Engineer: The target is a DUF1801 domain-containing protein from Gammaproteobacteria.

Target sequence: MESIIKDYPINAKLYLQKLDQWITQLCEQHNLGPIEQSVKWGEASFSVKTGSPIRMDWKAKAPEYVSLFFNCQAKLVDTFRELYGDQLSLVGNRELALPLDQPIPEEAVKHCLLLALTYKKVKHLPLLGA

Starting antibody Fv, numbered sequentially along each chain: VH: DVQLQESGPSLVKPSQTLSLTCSVTGDSMFFLTSSWIRKFPGNRLEYMGYVILERLTRYNPSLKSRISITRDTSKNQYYLDLNSVTTEDTATYYCANGGLVYWGQGTLVTVSA VL: DIVLTQSPATLSVTPGNSVSLSCRASQSISNNLHWYQQKSHESPRLLIKYASELDSGIPSRFRGRGRGTRFRLSINSVETEDFGMYFCQQYKRGLVTFGGGTKLEIK

Predicted starting complex, target first:
């Protein structure tokens, strides 16, 4: 990830690094992994066998946000909207947008990350087990 | 397979704290929401609240000042504490997990002088 | 708060006949309405999720439908094992609520 974000604005880098840290912490706490990091479509991608891939990036065309991206065929963003739609900026069926001028809602975002990281274990449950 | 079992007192006096334990066996459930539900006489169900992650909780607003749900993953347990009980808290208490798919068998708690 | 109103409170039926149970939400909950069965001395059992999806192992005589504020559970050709309580349940805006239940009993 660090090489693809090298030239991003400092606040975008800090948000992306924090999200990376949270993914790592959640996987350690719940014995998920190993984490496979890659680059997909120019975006950092995080995969574990138990979950659905999480991608993250900052785009110069929308410089005020860092975004998390999720599989549009999964129930992920629809579930996030039911849980946290009044707290999170959820766009379409695949994107969670984080404004760089506001603190990240840590508990809500961590829960969304956990749902993605456990998706294959929980996809049969109402609201993914939330 | 995952199994849940409630344990704790069956009789609690008014004004005391009701404390229950949910023991989890089988597959790990601690990436799932850990919930408590109660069923009153007359068959009304009430969702009490949940815990997920280390400390993310949501409580039914009607219980918010009296309820605490916590967990200890090293013991495969999570807990309900309900303060200042009255006879209106007499109910069968269930622990549940996984979007209310996995349930304990329930434990009747009577609040009586 | 979202209120779920179930009707009727009690439904008497002869095995082999079909029945339909109603659940009405006080505001739109899209398809986030789930149905549970609870027999005497048992824990609730999930039947139908997201208004119309049968849970694994649930007989096809159970059918759910609805969206928004009006939902129904149908049981085609009721069997003796089907008697008990039926609850609708929703999750919206951070809380779970249950309907008051419908008791399905033998006529």
């Amino acid at each position: 990830m660090e090489s693809i974000i090298k030239d991003y604005p400092i606040n975008a880098k800090l948000y992306l690094q924090k999200l990376d840290q949270w993914i790592t912490q959640l996987c350690e706490q719940h014995n998920l992994g190993p984490i496979e990091q890659s680059v997909k479509w120019g975006e950092a991608s995080f995969s574990v066998k138990t979950g659905s891939p999480i991608r993250m990036d900052w785009k110069a065309k929308a410089p005020e946000y860092v975004s998390l991206f999720f599989n549009c065929q999964a129930k992920l963003v629809d579930t996030f909207r039911e849980l946290y739609g009044d707290q999170l900026s959820l766009v379409g069926n695949r994107e969670l947008a984080l404004p760089l001028d506001q603190p990240i809602p840590e508990e809500a975002v961590k829960h969304c990350l956990l749902l993605a990281l456990t998706y294959k274990k929980v996809k049969h449950l109402p609201l993914l087990g939330a | 397979d995952v199994q849940l079992q409630e344990s704790g007192p069956s009789l609690v006096k008014p004004s005391q704290t009701l404390s229950l334990t949910c023991s989890v066996t089988g597959d790990s459930m601690f990436f799932l929401t850990s919930s408590w539900i109660r069923k009153f006489p007359g068959n009304r169900l009430e969702y009490m609240g949940y815990v997920i992650l280390e400390r993310l909780t949501r409580y039914n607003p009607s219980l918010k000042s009296r309820i605490s749900i916590t967990r200890d993953t090293s013991k495969n347990q999570y807990y309900l504490d309900l303060n200042s009980v009255t006879t209106e808290d007499t109910a069968t208490y269930y622990c549940a997990n996984g979007g209310l798919v996995y349930w304990g068998q329930g434990t009747l708690v009577t609040v009586s002088a | 708060d979202i209120v779920l109103t179930q009707s009727p409170a009690t439904l008497s039926v002869t095995p082999g006949n079909s029945v339909s149970l109603s659940c009405r939400a006080s505001q739109s909950i899209s398809n986030n309405l789930h149905w549970y069965q609870q027999k005497s001395h048992e824990s609730p059992r999930l039947l139908i999720k997201y208004a119309s999806e049968l849970d694994s192992g649930i007989p096809s005589r159970f059918r759910g439908r609805g969206r928004g504020t009006r939902f129904r559970l149908s049981i085609n050709s009721v069997e003796t094992e089907d008697f008990g309580m039926y609850f609708c349940q929703q999750y919206k805006r951070g809380l779970v609520t249950f309907g008051g239940g419908t008791k399905l009993e033998i006529k």

Analyst: Every structure and binding outcome here is a computational prediction, not an assay result.

Engineer: What does heavy G98F do? This CDR-H3 glycine only grazes target L125 and G129.

Analyst: Predicted affinity is lower than for the starting sequence, which remains the parent. The phenylalanine does pack against L125, so the cost may lie in crowding or in losing glycine's backbone freedom.

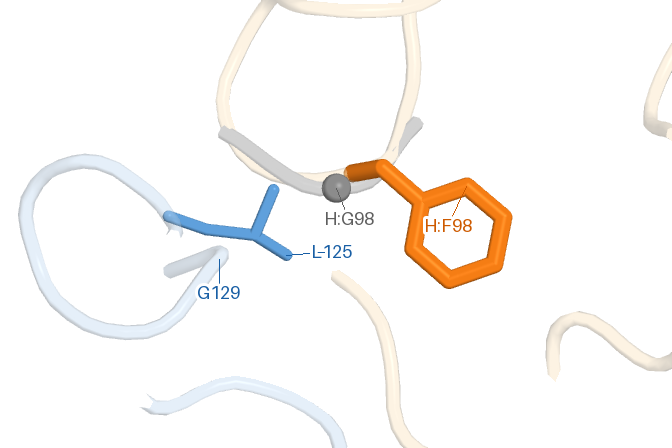
Heavy G98F beside target L125 and G129, with the old side chain gray, the new one orange and target residues blue. Each close-up shows one of several predicted models, with close polar atoms joined by dashes; the description keeps to bonds found in a majority of the models.

Engineer: And heavy L53Y+G98Y+V101I? L53 lies against target K110, H111 and L114, G98 brushes L125 and G129, and V101 rests on L125 and P126.

Analyst: That mutant scores far below the parent sequence. No reliable pose emerges. All three side chains grow, so crowding is plausible, but none can be singled out.

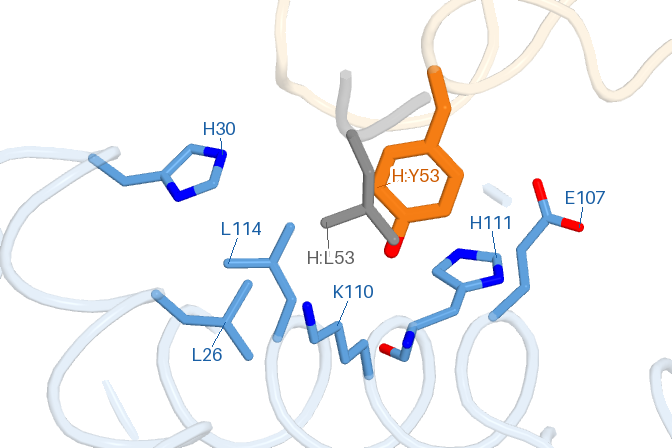
Heavy L53Y with target K110, H111 and L114.

Engineer: What about heavy G98Y with light N32E+K92T? Besides that same glycine, this replaces N32, which hydrogen-bonds to target E82, and K92, which grazes it.

Analyst: It is predicted to diminish binding greatly, and its placement is uncertain too. Adding an acid and removing a positive charge near E82 could be repulsive, though the tyrosine may also contribute.

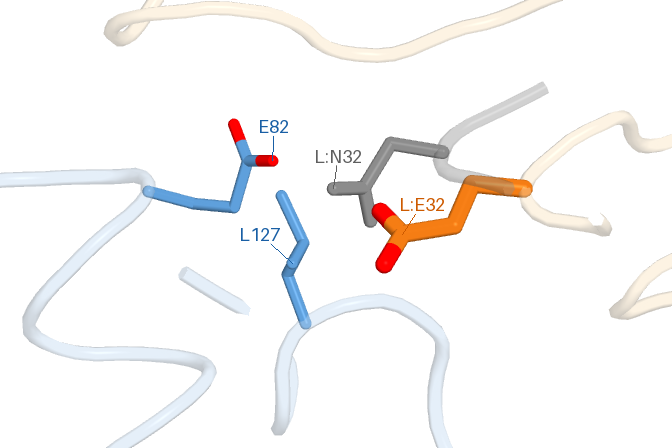
Light N32E with target E82 and L127.

Engineer: How does heavy R55G+L56G+V101A fare? In CDR-H2, R55 skims target E107 and L56 packs against it, while V101 sits on L125 and P126.

Analyst: Predicted affinity is higher, so this becomes the parent sequence. The G56 backbone hydrogen-bonds to E107. A101 makes little contact, but heavy Y102 now packs on target L125, while heavy T33 loses one hydrogen bond to target G129. Smaller residues may let the loops settle closer, although the credit can't be divided.

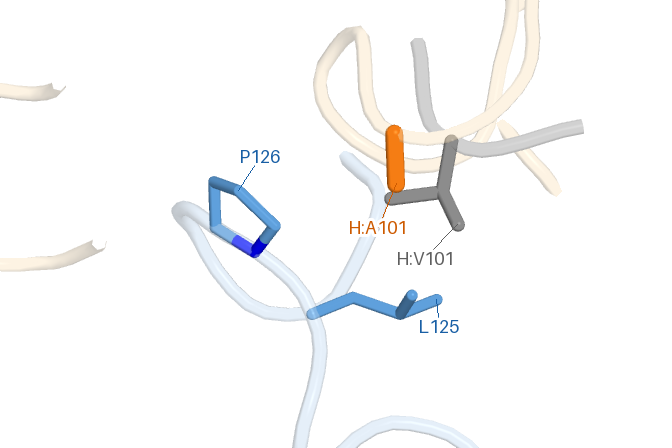
Heavy V101A with target L125 and P126.

Engineer: Next is heavy E54F with light S30G+K92R. E54 hardly reaches target L26, S30 has no stable contact, and K92 grazes target E82.

Analyst: This scores above the parent sequence and replaces it. F54 packs against target L26, E107, K110, H111 and L114, while the light substitutions leave their contacts much as before. An aromatic ring plausibly suits this partly hydrophobic helical patch better than an acid, but no mutant isolates it.

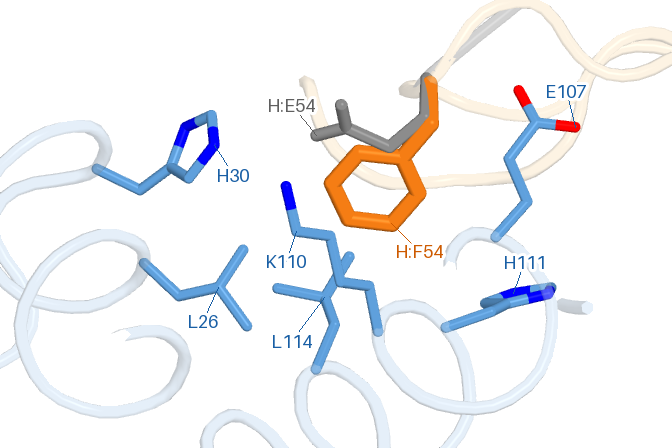
Heavy E54F with target L26, E107, K110, H111 and L114.

Engineer: What happens with heavy F30L, in CDR-H1? The phenylalanine leans on target H30.

Analyst: It is predicted to diminish binding, so F30 stays. Leucine only brushes target V122 and L125, and heavy F31 loses target K121. Heavy G99 gains a backbone hydrogen bond to target G129, which apparently doesn't offset the lost packing.

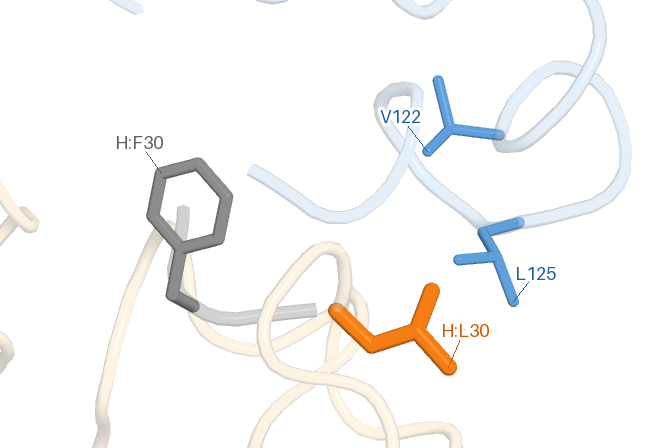
Heavy F30L near target V122 and L125, with the old binder laid onto the new pose.

Engineer: Take heavy F31L+L32S with light K49S. F31 covers target L114, T118, K121 and V122, and L32 touches G129. Framework residue K49 packs on P126 and hydrogen-bonds to the H124 backbone.

Analyst: The mutant scores below the parent sequence. S49 keeps both contacts and S32 hydrogen-bonds to target H111, but L31 finds no lasting partner and heavy T33 loses its backbone bond to G129. A disturbed CDR-H1 seems the likeliest cause.

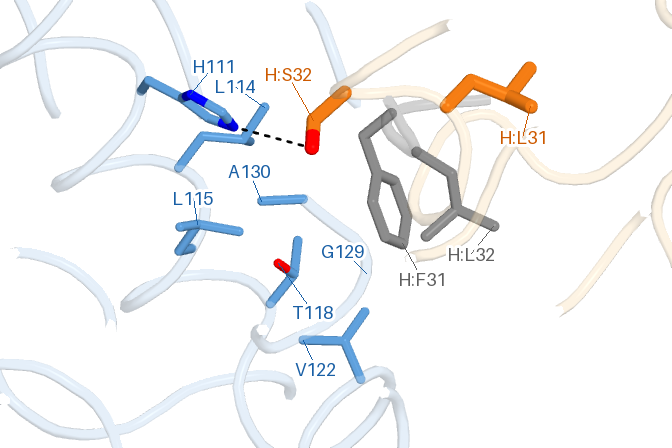
Heavy F31L+L32S with target H111, L114, T118, V122 and G129.

Engineer: And heavy F54Y with light E53D+R93G? F54 fills its helical patch, E53 forms a salt bridge with target K75, and R93 touches G85 and bonds to E82 backbone to backbone.

Analyst: Predicted affinity is much lower. G93 keeps the backbone bond, but Y54 loses target E107 and H111, and D53 loses the salt bridge. The added hydroxyl may fit poorly, or aspartate may be too short; the effects aren't separable.

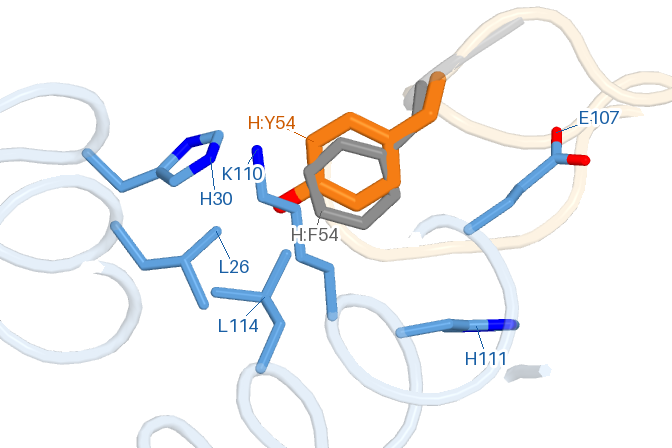
Heavy F54Y with target L26, E107, K110, H111 and L114.

Engineer: What of light Y50R alone? This CDR-L2 tyrosine packs against target K75 and P126 and hydrogen-bonds to the L127 backbone.

Analyst: It scores far below the parent sequence. Arginine holds no steady contact, and light E53 loses its bridge to K75. The site probably needs a flat ring against the proline and disfavors positive charge beside the lysine.

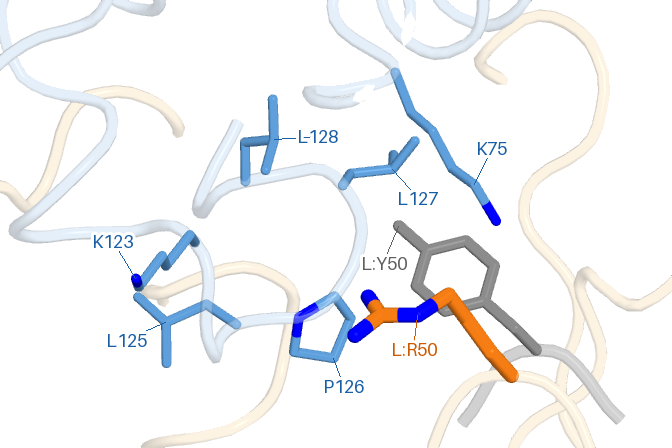
Light Y50R with target K75, P126 and L127.

Engineer: How about heavy T33V? The threonine touches target A130 and shares a backbone hydrogen bond with G129.

Analyst: That is predicted to diminish binding sharply. Valine still touches A130, but the backbone bond goes, and heavy F31 leaves target T118, K121 and V122. Since the two side chains are similar in shape, the hydroxyl may help position the loop.

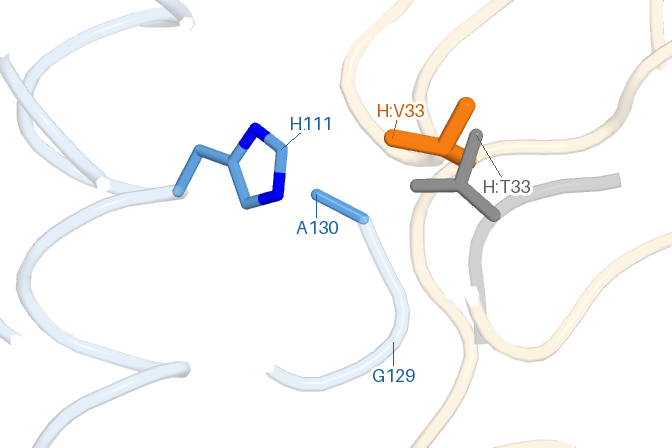
Heavy T33V with target H111, G129 and A130.

Engineer: What does heavy L53I do? The leucine now packs on target H30.

Analyst: It is predicted to boost binding and is carried into the parent sequence. Isoleucine only grazes target H30 and L114, and heavy F30 loses its contact with H30, so the contacts don't explain the gain.

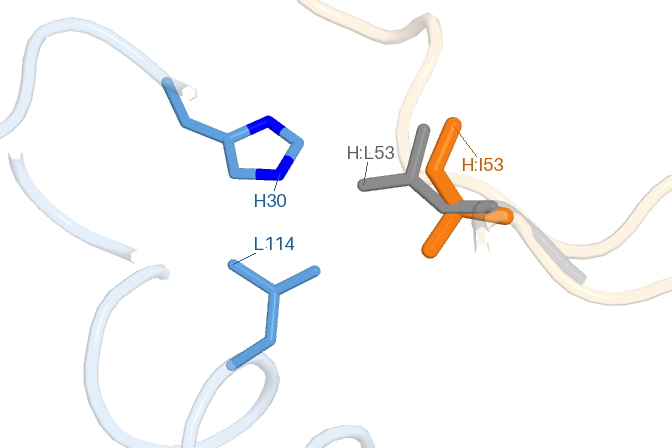
Heavy L53I with target H30 and L114.

Engineer: Consider heavy I52M+I53V with light K49I. I52 rests on target H111, I53 skims H30 and L114, and K49 holds H124 and P126.

Analyst: Predicted affinity is lower. M52 keeps H111, and V53 packs on H111 and L114. However, I49 retains only P126, having no polar group for the H124 backbone, and heavy G56 loses its bond to target E107. Those missing hydrogen bonds may outweigh the added packing.

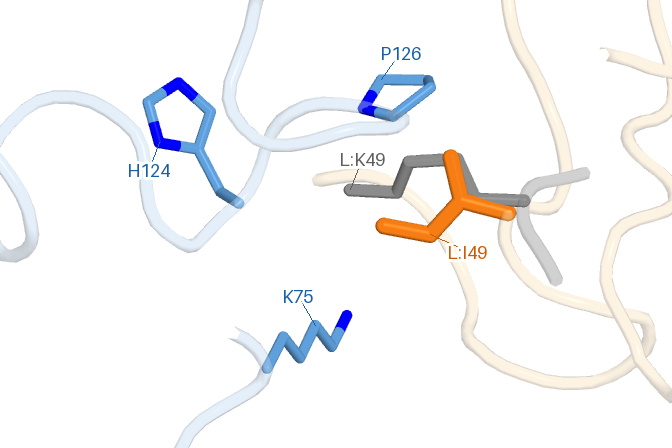
Light K49I with target H124 and P126.

Engineer: And heavy G56L+G98D with light K49N? G56 bonds to target E107, G98 brushes L125, P126 and G129, and K49 contacts H124 and P126.

Analyst: This mutant scores far below the parent sequence. N49 preserves both contacts, but L56 trades the E107 bond for packing on target Y84, and heavy F31 loses target T118 and V122. D98 makes little contact, and its charge may be unwelcome beside a nonpolar stretch.

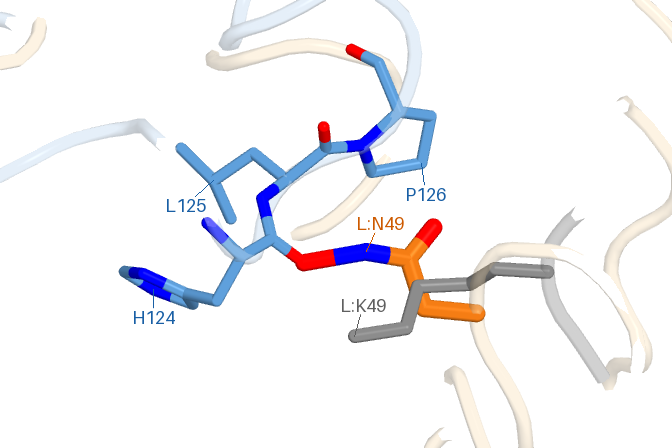
Light K49N with target H124, L125 and P126.

Engineer: What about heavy G98F with light K49Y+Y50R? All three original residues lie by target P126, with K49 bonding to H124, and Y50 bonding to L127 and touching K75.

Analyst: Predicted affinity is far lower. The pose shifts: F98 reaches target L83, L127 and A130, Y49 keeps only P126, and R50 sits near the like charge of K75. Heavy T33 loses its hold on target G129 and A130. G98F and Y50R each scored below their parent alone, so both probably contribute.

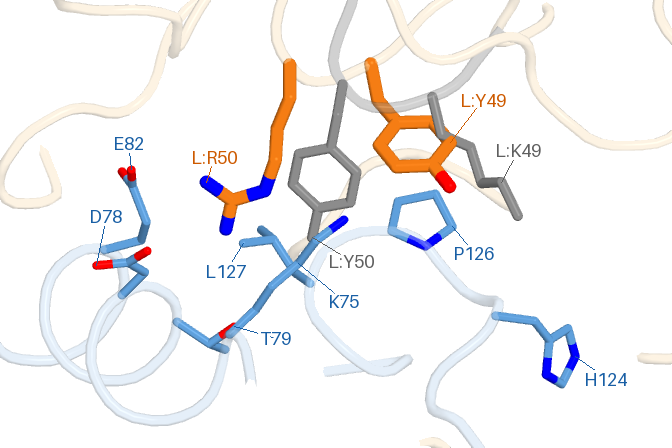
Light K49Y+Y50R with target K75, H124, P126 and L127.

Engineer: How does heavy L32W+T33G+G56S fare? L32 packs on target L125 and G129, T33 holds G129 and A130, and G56 bonds to E107.

Analyst: It is predicted to diminish binding. W32 packs on target H30, L114 and T118 instead, and S56 still bonds to E107. But G33 scarcely meets G129 or A130, and heavy F31 loses T118. As with valine, replacing T33 may loosen the grip on the target's tail.

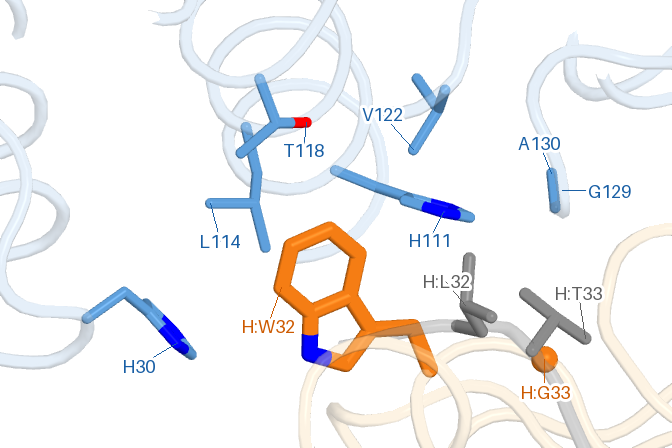
Heavy L32W+T33G with target H30, L114, T118, G129 and A130.

Engineer: Which design is best overall?

Analyst: The one carrying heavy L53I+E54F+R55G+L56G+V101A and light S30G+K92R. Its predicted affinity is far higher than the start's, and its interface is modelled with confidence.

Final sequence: VH: DVQLQESGPSLVKPSQTLSLTCSVTGDSMFFLTSSWIRKFPGNRLEYMGYVIIFGGTRYNPSLKSRISITRDTSKNQYYLDLNSVTTEDTATYYCANGGLAYWGQGTLVTVSA VL: DIVLTQSPATLSVTPGNSVSLSCRASQSIGNNLHWYQQKSHESPRLLIKYASELDSGIPSRFRGRGRGTRFRLSINSVETEDFGMYFCQQYRRGLVTFGGGTKLEIK

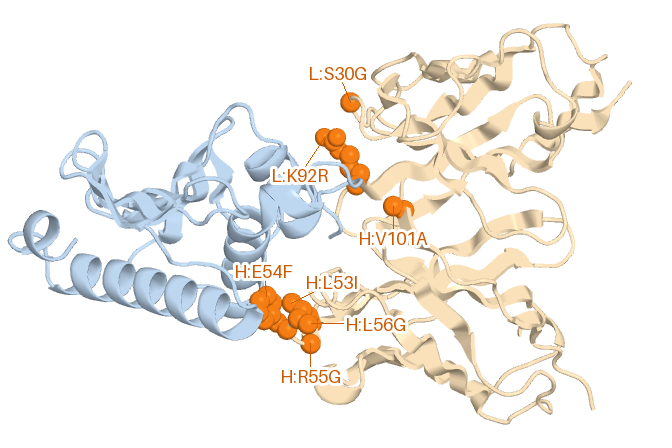
The whole final complex, with the target pale blue, the binder pale orange and side chains that differ from the start as orange spheres.

Engineer: So what does this target want from a binder?

Analyst: On its helical face, the predictions favor hydrophobic packing: phenylalanine at heavy 54 against target L26, H111 and L114, isoleucines at heavy 52 and 53, and phenylalanines at heavy 30 and 31, the latter on target T118 and V122. Glycine at heavy 56 offers its backbone to target E107.

Along the target's H124 to A130 tail, they favor packing combined with hydrogen bonds, from heavy T33 and Y102 and light K49 and Y50. Around it, complementary charges pair light E53 with target K75, light R92 with target E82, and heavy R58 with target D86, while light N32 also hydrogen-bonds to E82.

They disfavor replacing the glycine at heavy 98, removing the hydroxyl at heavy 33, or putting arginine at light 50. Less certainly, they argue against an acid beside target E82 and against anything that pulls heavy F31 off its helix.